Mutating an antibody Fv against bacterial 6-phospho-beta-glucosidase

The target, 6-phospho-beta-glucosidase: MQALKIAVIGGGSSYTPELIEGIIVRYEQLPVTELALVDVESGREKVEIIAALTRRMLKHKGLEQVAVSVHFTLDEAIRGASFVLTQLRVGQAGGARRR

The starting Fv, with heavy (H:) and light (L:) chains each numbered sequentially: VH: QVQLVQSGAEVKKPGASVKVSCKASGYNFLLGLSHWVRQAPGQGLEWMGRITPFNGEAKYAPRLQDRVTMTRDTSTSTVYMELSSLRSEDTAVYYCASTNLNRFYWGQGTTVTVSS VL: DVVMTQSPLSLPVTLGQPASISCKSSQSLVDAYGDTYLNWFQQRPGQSPRRLIYQESKRDPGVPDRFSGSGSGTDFTLKISRVEAEDVGVYYCLQDQDLPYLFGQGTRLEIK

Here is the predicted structure of the unmutated complex.
């Protein structure tokens, strides 16, 4: 089994919990090992709140083994990522890309 | 079918260390969490800690943190619990367990006897 | 640390009759997401423990529906609607909301 890291650019977005929920629902098909949330420094408070919520969502599904990381540089967030999700300002879910 | 098979019984002297193994089969070993729980004779259950097999990260019960180490070998699908500086009160049955997606599986237990 | 207190510690029951086991925690086991992290385990004589209930009231696969769990955030109950001979053993509650995880001291269920 390979590492399956998903980076979420704009991780402090109010749409991030919906993306995380979608990933969790598909865990048996796509067993994620790490969720990396990245945002700008000015969004630190919101992305850390969303990271805490993400950890609670994982615990609800019995997936506490899934690592949740928070980043403020893109290079750290995407290093080793299998998918990179982006958030659109108009409220649409970002596209997933396989690296 | 999921199986967690533990190493055999051990007899140790106070001050020694013991290392118990737990080999997983019937599921993807690298997913989920592995736990260790012990039970002294006639006593209840005590959670000792957990390890994530994928990355080796472990978290321990504070009462045991100074003396317990949990490791894994991904090539053999095996987790280990090592307890050092053994005392007579460490005499117990030691269980491994595995959780993923709110499923919970147990090993058969390993008796460790610490005799003065 | 959260303190988990079970009562009674010994519970003799007549076959076919209901049984009820209490577990109290020193703090709420309800998280911000609304889930309650209280579990019930059964240990039959000479066997490894087996989880019966997780998240307060959810039965593990293969657990008979005569077992049910309920609670109010700090006060929890495991009920067996009709006790069978195979139910003999020790029952433990466990909180897994916060580390370290902590078991209650156990309730021994015996047939009269």
């Amino acid at each position: 089994m390979q590492a399956l890291k998903i980076a979420v650019i704009g991780g402090g977005s109010s749409y991030t919990p919906e993306l995380i929920e979608g990933i969790i629902v598909r865990y048996e098909q796509l067993p994620v090992t790490e969720l990396a949330l990245v945002d700008v420094e000015s969004g630190r408070e919101k992305v850390e709140i969303i990271a805490a919520l993400t950890r609670r969502m994982l615990k609800h599904k019995g997936l506490e083994q899934v690592a949740v990381s928070v980043h403020f540089t893109l290079d750290e967030a995407i290093r080793g990522a299998s998918f990179v999700l982006t958030q659109l300002r108009v409220g649409q879910a970002g596209g997933a890309r396989r690296r | 079918q999921v199986q967690l098979v533990q190493s055999g019984a051990e007899v140790k002297k106070p001050g020694a260390s013991v290392k118990v193994s737990c080999k997983a089969s019937g599921y993807n070993f690298l997913l989920g969490l592995s736990h260790w729980v012990r039970q002294a004779p006639g006593q209840g259950l005590e959670w000792m800690g957990r390890i994530t097999p994928f990355n080796g990260e472990a978290k321990y019960a504070p009462r045991l943190q100074d003396r317990v180490t949990m490791t894994r070998d991904t090539s053999t699908s095996t987790v280990y619990m090592e307890l050092s500086s053994l005392r007579s009160e460490d005499t117990a049955v030691y269980y491994c367990a595995s959780t993923n997606l709110n499923r919970f599986y147990w090993g058969q237990g390993t008796t460790v006897t610490v005799s003065s | 640390d959260v303190v988990m207190t079970q009562s009674p510690l010994s519970l003799p029951v007549t076959l076919g009759q209901p049984a009820s086991i209490s577990c109290k925690s020193s703090q709420s086991l309800v998280d911000a997401y609304g889930d309650t992290y209280l579990n019930w385990f059964q240990q039959r004589p000479g066997q490894s423990p087996r989880r019966l209930i997780y998240q307060e009231s959810k039965r593990d696969p293969g657990v008979p529906d005569r077992f049910s769990g309920s609670g109010s955030g700090t006060d929890f109950t495991l009920k067996i609607s009709r006790v069978e001979a195979e139910d003999v053993g020790v029952y433990y509650c466990l909180q897994d909301q916060d580390l370290p995880y902590l078991f209650g001291q156990g309730t021994r269920l015996e047939i009269k």

All structures and outcomes here are computed rather than measured, and real binding may differ.

Trial 1 is H:G32Q + L:Y37Q + L:Q97D, and the binder's predicted hold on the target is much weaker. In the starting design, H:Gly32 grazes target Gln65, L:Tyr37 rests against target Lys59, and L:Gln97 hydrogen-bonds to that lysine through the backbone. The variant has no reliable placement, so we cannot tell which mutation does the damage.

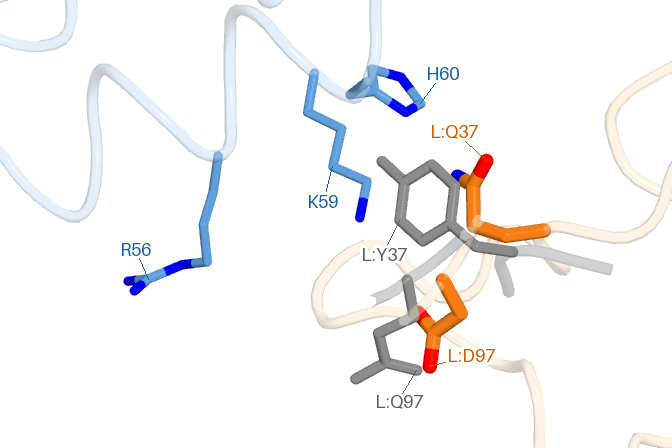
L:Y37Q + L:Q97D near target Arg56, Lys59 and His60, with old side chains gray, new ones orange and target residues blue. Each close-up shows one of several predicted models, with close polar atoms joined by dashes; the description keeps to bonds found in a majority of the models.

With H:G32R + H:F54E + H:N102D, the binder is predicted to bind far less tightly. H:Phe54, in CDR-H2, normally covers target Met1, Ala3 and Thr33, while H:Asn102, in CDR-H3, hydrogen-bonds to the backbone of target His60. All three mutations introduce charge, which is costly to bury, but the pose is too uncertain to confirm that explanation.

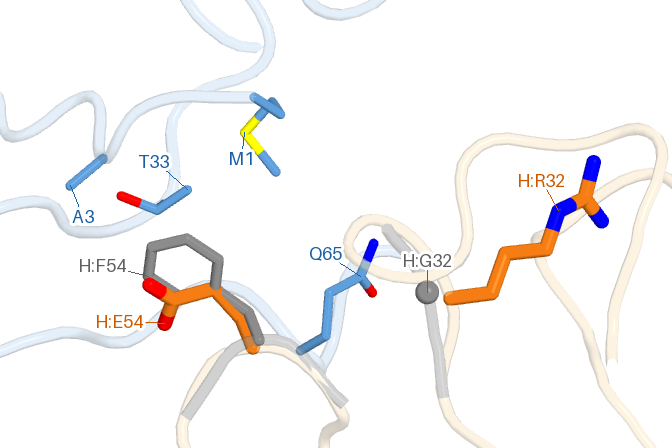
H:F54E + H:G32R laid onto the earlier design's pose, with target Met1, Ala3, Thr33 and Gln65.

Predicted affinity after H:F54L alone is sharply reduced, and the complex no longer settles into a clear arrangement. Leucine is still hydrophobic, so greasiness is apparently not enough beside target Met1, Ala3 and Thr33. The flat shape of the ring may matter.

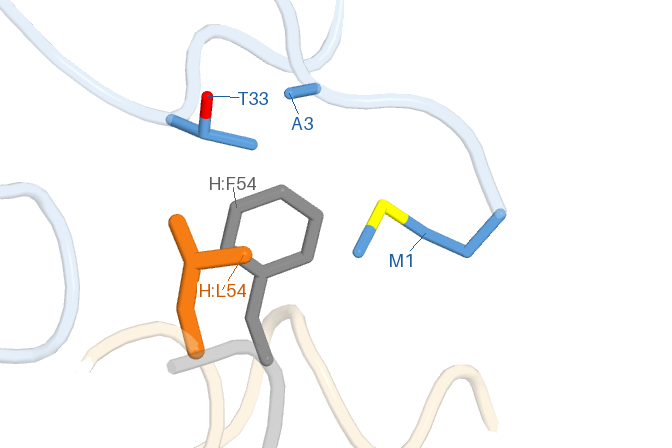
H:F54L beside target Met1, Ala3 and Thr33.

Trial 4, H:L31T + H:N102G + L:Y37F, badly impairs modelled binding. It shortens the CDR-H1 leucine lying on target Met1 and Pro31, removes the amide that reaches the target His60 backbone, and takes the hydroxyl off the tyrosine beside target Lys59. Without a trustworthy structure, these losses cannot be separated.

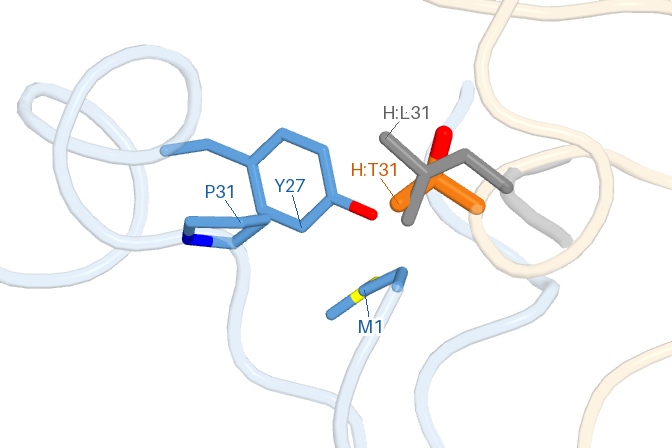
H:L31T with target Met1, Tyr27 and Pro31.

In the H:G32S + H:N102H variant, the predicted hold is stronger. H:His102 keeps the asparagine's hydrogen bond to the target His60 backbone, adds one to the Gly62 backbone, and lies against Lys61 and Gly62. A polar ring seems well suited to this spot, where a target helix ends and backbone groups are accessible. H:Ser32 only brushes target Gln65, as glycine did, although neighbouring H:Leu31 gains a backbone hydrogen bond to that residue. Either mutation could contribute, and both enter the running best.

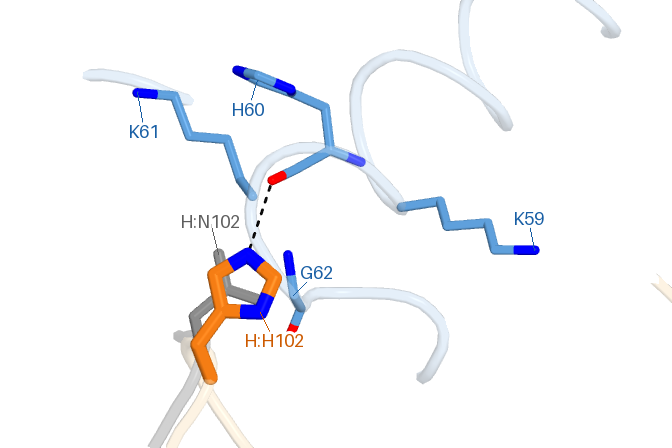
H:N102H with target Lys59, His60, Lys61 and Gly62.

With H:L33G + L:D31Y + L:Y101N, the binder is expected to bind much less tightly than the running best. Glycine gives up the packing of H:Leu33 on target Gln65, and asparagine may be too short to make the hydrogen bond from L:Tyr101 to target Glu64. L:Asp31, which hardly meets target Arg56, becomes a bulky ring. The model cannot place this variant convincingly, so the cause stays open.

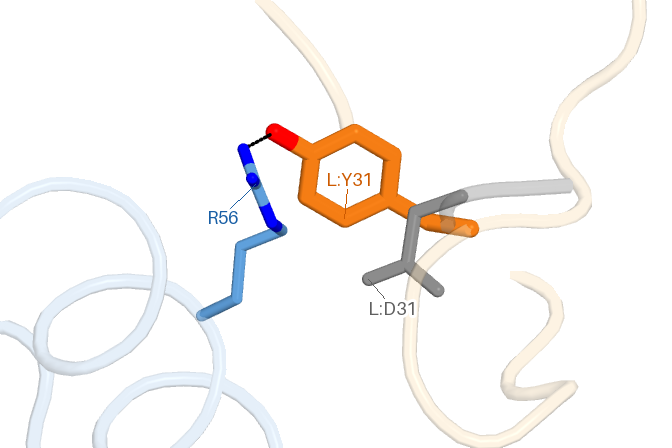
L:D31Y beside target Arg56.

Computed affinity after H:F54W + H:L101F + L:Y37G falls steeply, and no dependable pose emerges. H:Leu101 in CDR-H3 had nestled against target Tyr27, Glu28 and Leu63, with a main-chain hydrogen bond to Gly62. Larger rings there or at H:54 could crowd the interface, while glycine at L:37 removes the side chain that lay on target Lys59.

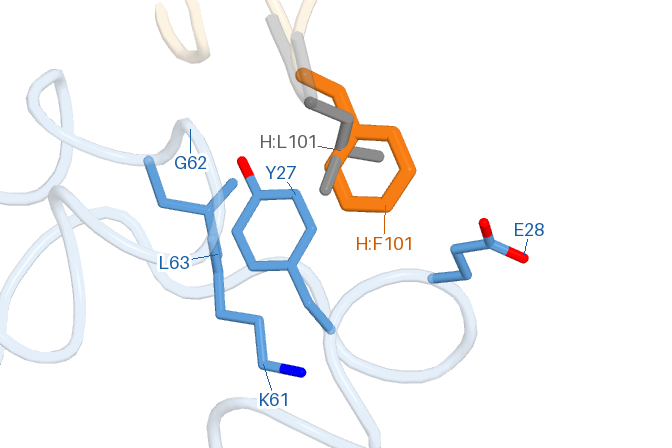
H:L101F with target Tyr27, Glu28, Lys61, Gly62 and Leu63.

Trial 8, H:R50N, leaves predicted binding about where it was. H:Arg50 in CDR-H2 forms a salt bridge with target Glu64, whereas the shorter, neutral asparagine makes no lasting contact. Perhaps the bridge barely repays the cost of taking both charges out of water. The running best retains arginine.

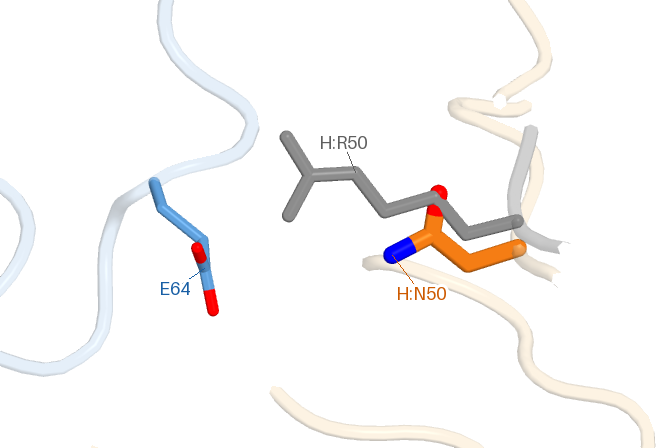
H:R50N and target Glu64.

In the H:L31I + H:L33T variant, the modelled hold is far weaker. The original leucines sit on target Pro31 and Met1 (H:Leu31) and on Gln65 (H:Leu33). Both replacements branch at the beta carbon, putting bulk close to the CDR-H1 backbone. That could distort the loop, though the unresolved pose leaves this a guess.

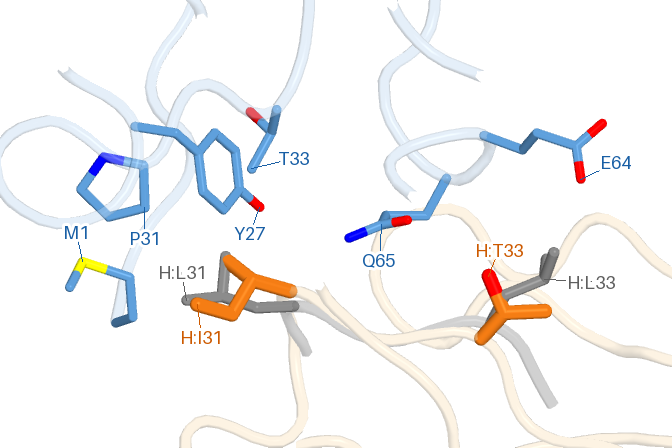
H:L31I + H:L33T with target Met1, Tyr27, Pro31, Thr33, Glu64 and Gln65.

With H:L33F alone, the binder is predicted to bind much less tightly and loses its well-defined placement. A ring evidently cannot stand in for the leucine against target Gln65. Since the glycine and threonine variants also fared poorly, albeit with other mutations, this position may need something close to leucine's size and shape.

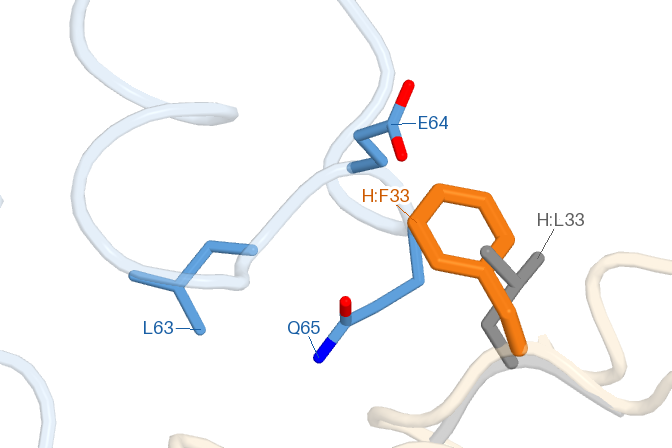
H:L33F laid onto the earlier design's pose, with target Leu63, Glu64 and Gln65.

Expected affinity after H:F54E + L:Y37D is greatly reduced. Carboxylates replace the rings on the target Met1, Ala3 and Thr33 patch and on target Lys59. One might expect aspartate to pair with that lysine, but the prediction yields no credible complex, and any such attraction does not make up for what is lost.

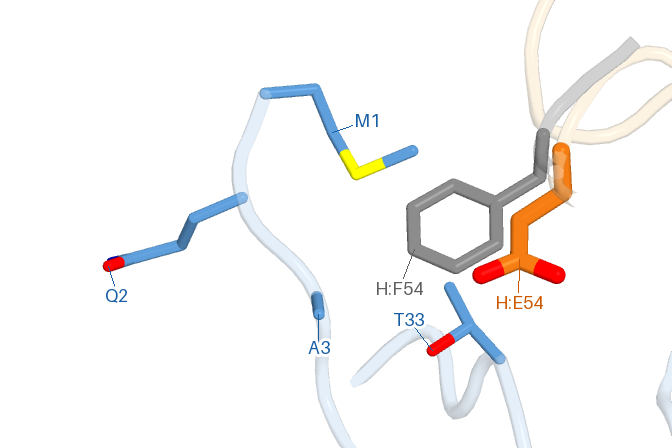
H:F54E laid onto the earlier design's pose, with target Met1, Gln2, Ala3 and Thr33.

Trial 12, L:D35P + L:D96Y, severely impairs predicted binding. L:Asp35 in CDR-L1 both touches and hydrogen-bonds to target His60, and L:Asp96 in CDR-L3 makes a backbone hydrogen bond to target Lys59. Proline lacks the carboxylate and restricts the loop, while tyrosine adds bulk. With the docking uncertain, either could be responsible.

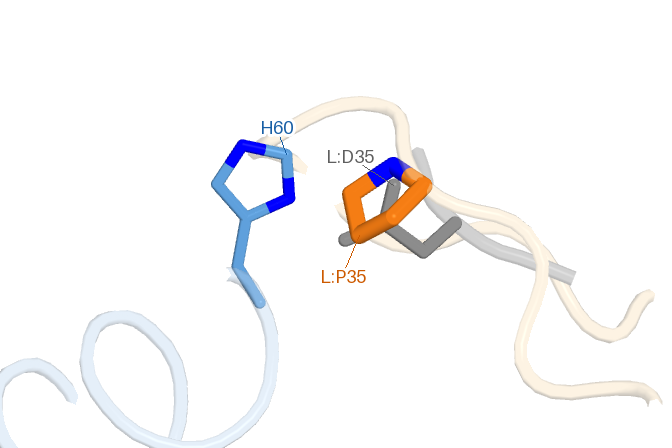
L:D35P beside target His60.

In the H:T52I + L:Y37I + L:D96G variant, the computed hold is much weaker, with no clear binding mode. H:Thr52, which leans on target Gln65, becomes larger and nonpolar. Beside target Lys59, L:37 loses its ring and L:96 gains flexibility. Every replacement of L:Tyr37 so far accompanies a large drop, but always alongside other mutations.

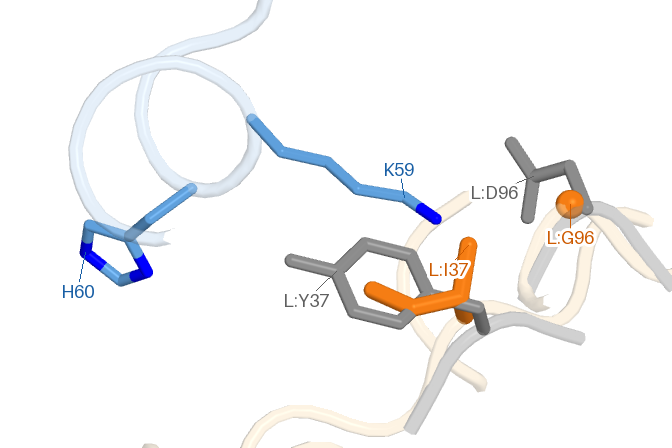
L:Y37I + L:D96G laid onto the earlier design's pose, with target Lys59 and His60.

With H:F54H, the binder is predicted to bind more tightly. Histidine gives up phenylalanine's packing on target Met1 and Ala3, stays against Thr33, and hydrogen-bonds to the backbone of Thr33 and Gln65. Meanwhile H:Asn28 comes to rest on target Met1. Set beside the leucine result, and the less clear-cut glutamate and tryptophan ones, this suggests a site for a compact, flat ring, ideally one that can hydrogen-bond. The mutation joins the running best.

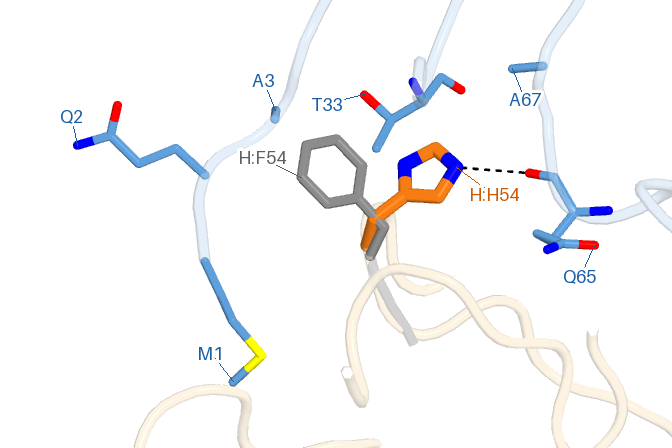
H:F54H with target Met1, Gln2, Ala3, Thr33, Gln65 and Ala67.

Predicted affinity after H:L30I + H:L31F + L:Q97V is improved. H:Ile30 moves from target Met1 to Gln2 and Ala3. Where leucine was touching target Pro31, H:Phe31 spreads across Met1, Pro31, Val32 and Thr33, preserving the backbone hydrogen bond to Gln65. That broader cover of a largely nonpolar patch is a plausible source of the gain, though no variant isolates it.

L:Val97 keeps the backbone hydrogen bond to target Lys59, which evidently does not require glutamine. Elsewhere, H:Asn28 trades packing on target Met1 for a hydrogen bond to its backbone, and L:Tyr101 lets go of target Glu64. All three mutations are carried forward.

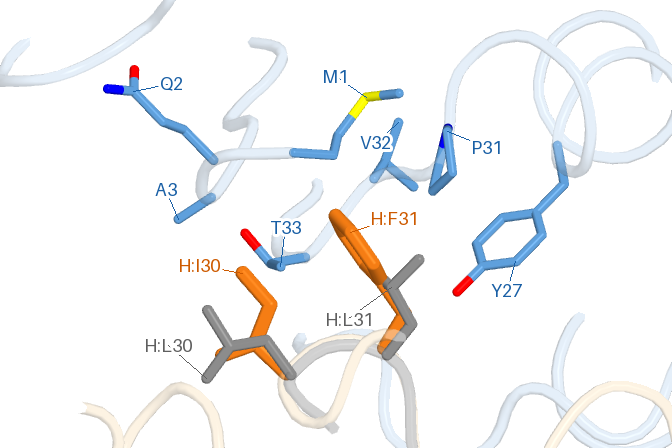
H:L31F + H:L30I with target Met1, Gln2, Ala3, Tyr27, Pro31, Val32 and Thr33.

Trial 16, H:L101R, makes little difference to modelled binding. Arginine's long aliphatic stem reproduces leucine's packing on target Tyr27, Glu28 and Leu63, the main-chain bond to Gly62 survives, and the tip forms a salt bridge with Glu28. H:Asn28, however, loses its bond to target Met1. That loss, or the cost of desolvating the charges, may cancel the benefit, and the running best keeps leucine.

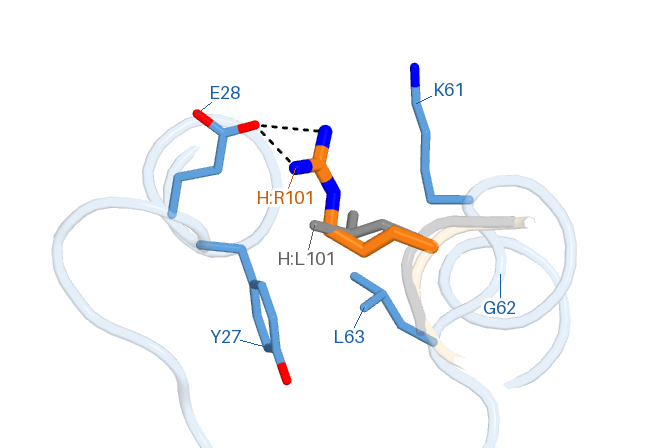
H:L101R with target Tyr27, Glu28, Lys61, Gly62 and Leu63.

The best design overall carries H:L30I + H:L31F + H:G32S + H:F54H + H:N102H + L:Q97V. It is predicted to bind far better than the starting Fv, with a confidently modelled interface.

Its sequence: VH: QVQLVQSGAEVKKPGASVKVSCKASGYNFIFSLSHWVRQAPGQGLEWMGRITPHNGEAKYAPRLQDRVTMTRDTSTSTVYMELSSLRSEDTAVYYCASTNLHRFYWGQGTTVTVSS VL: DVVMTQSPLSLPVTLGQPASISCKSSQSLVDAYGDTYLNWFQQRPGQSPRRLIYQESKRDPGVPDRFSGSGSGTDFTLKISRVEAEDVGVYYCLQDVDLPYLFGQGTRLEIK

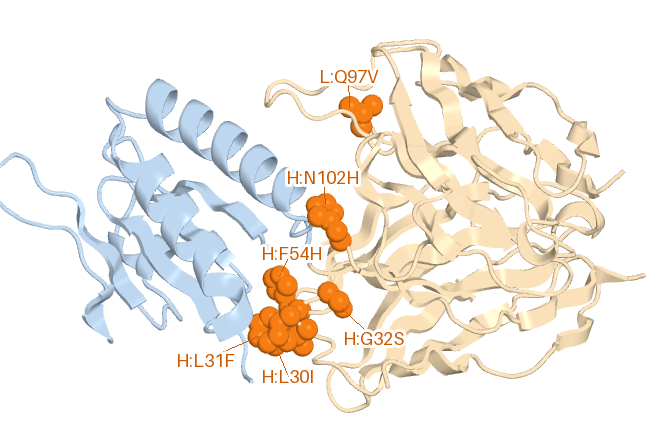
The whole final complex, with the target pale blue, the binder pale orange and side chains that differ from the start as orange spheres.

Against this target, the predictions favor nonpolar cover for the N-terminus and the Pro31 to Thr33 loop, supplied here by H:Ile30 and H:Phe31. They also favor compact polar rings where target backbone is within reach: H:His54 by Thr33 and Gln65, and H:His102 by His60 and Gly62. H:101 works with a side chain that packs on target Tyr27, Glu28 and Leu63, whether leucine or arginine. H:Thr52 and H:Asn100 engage target Gln65, and H:33 is best left as leucine, even though it makes no notable contact in the final model.

The light chain holds the target helix from Leu53 to His60. L:Ala32 and L:Tyr33 pack along it, L:Tyr37 lies on Lys59, L:Asp35, L:Tyr37 and L:Gln55 hydrogen-bond to His60, and L:96 and L:97 make backbone bonds to Lys59. Keeping L:Tyr37, L:Asp35 and L:Asp96 looks prudent, although they were only ever changed in combinations.

The clearest things to avoid are leucine at H:54 and phenylalanine at H:33, each enough alone to cause a large predicted loss. Salt bridges to target Glu64 and Glu28 seem to count for little, so the predictions favor well-fitted packing and hydrogen bonds to the target's backbone over added charge.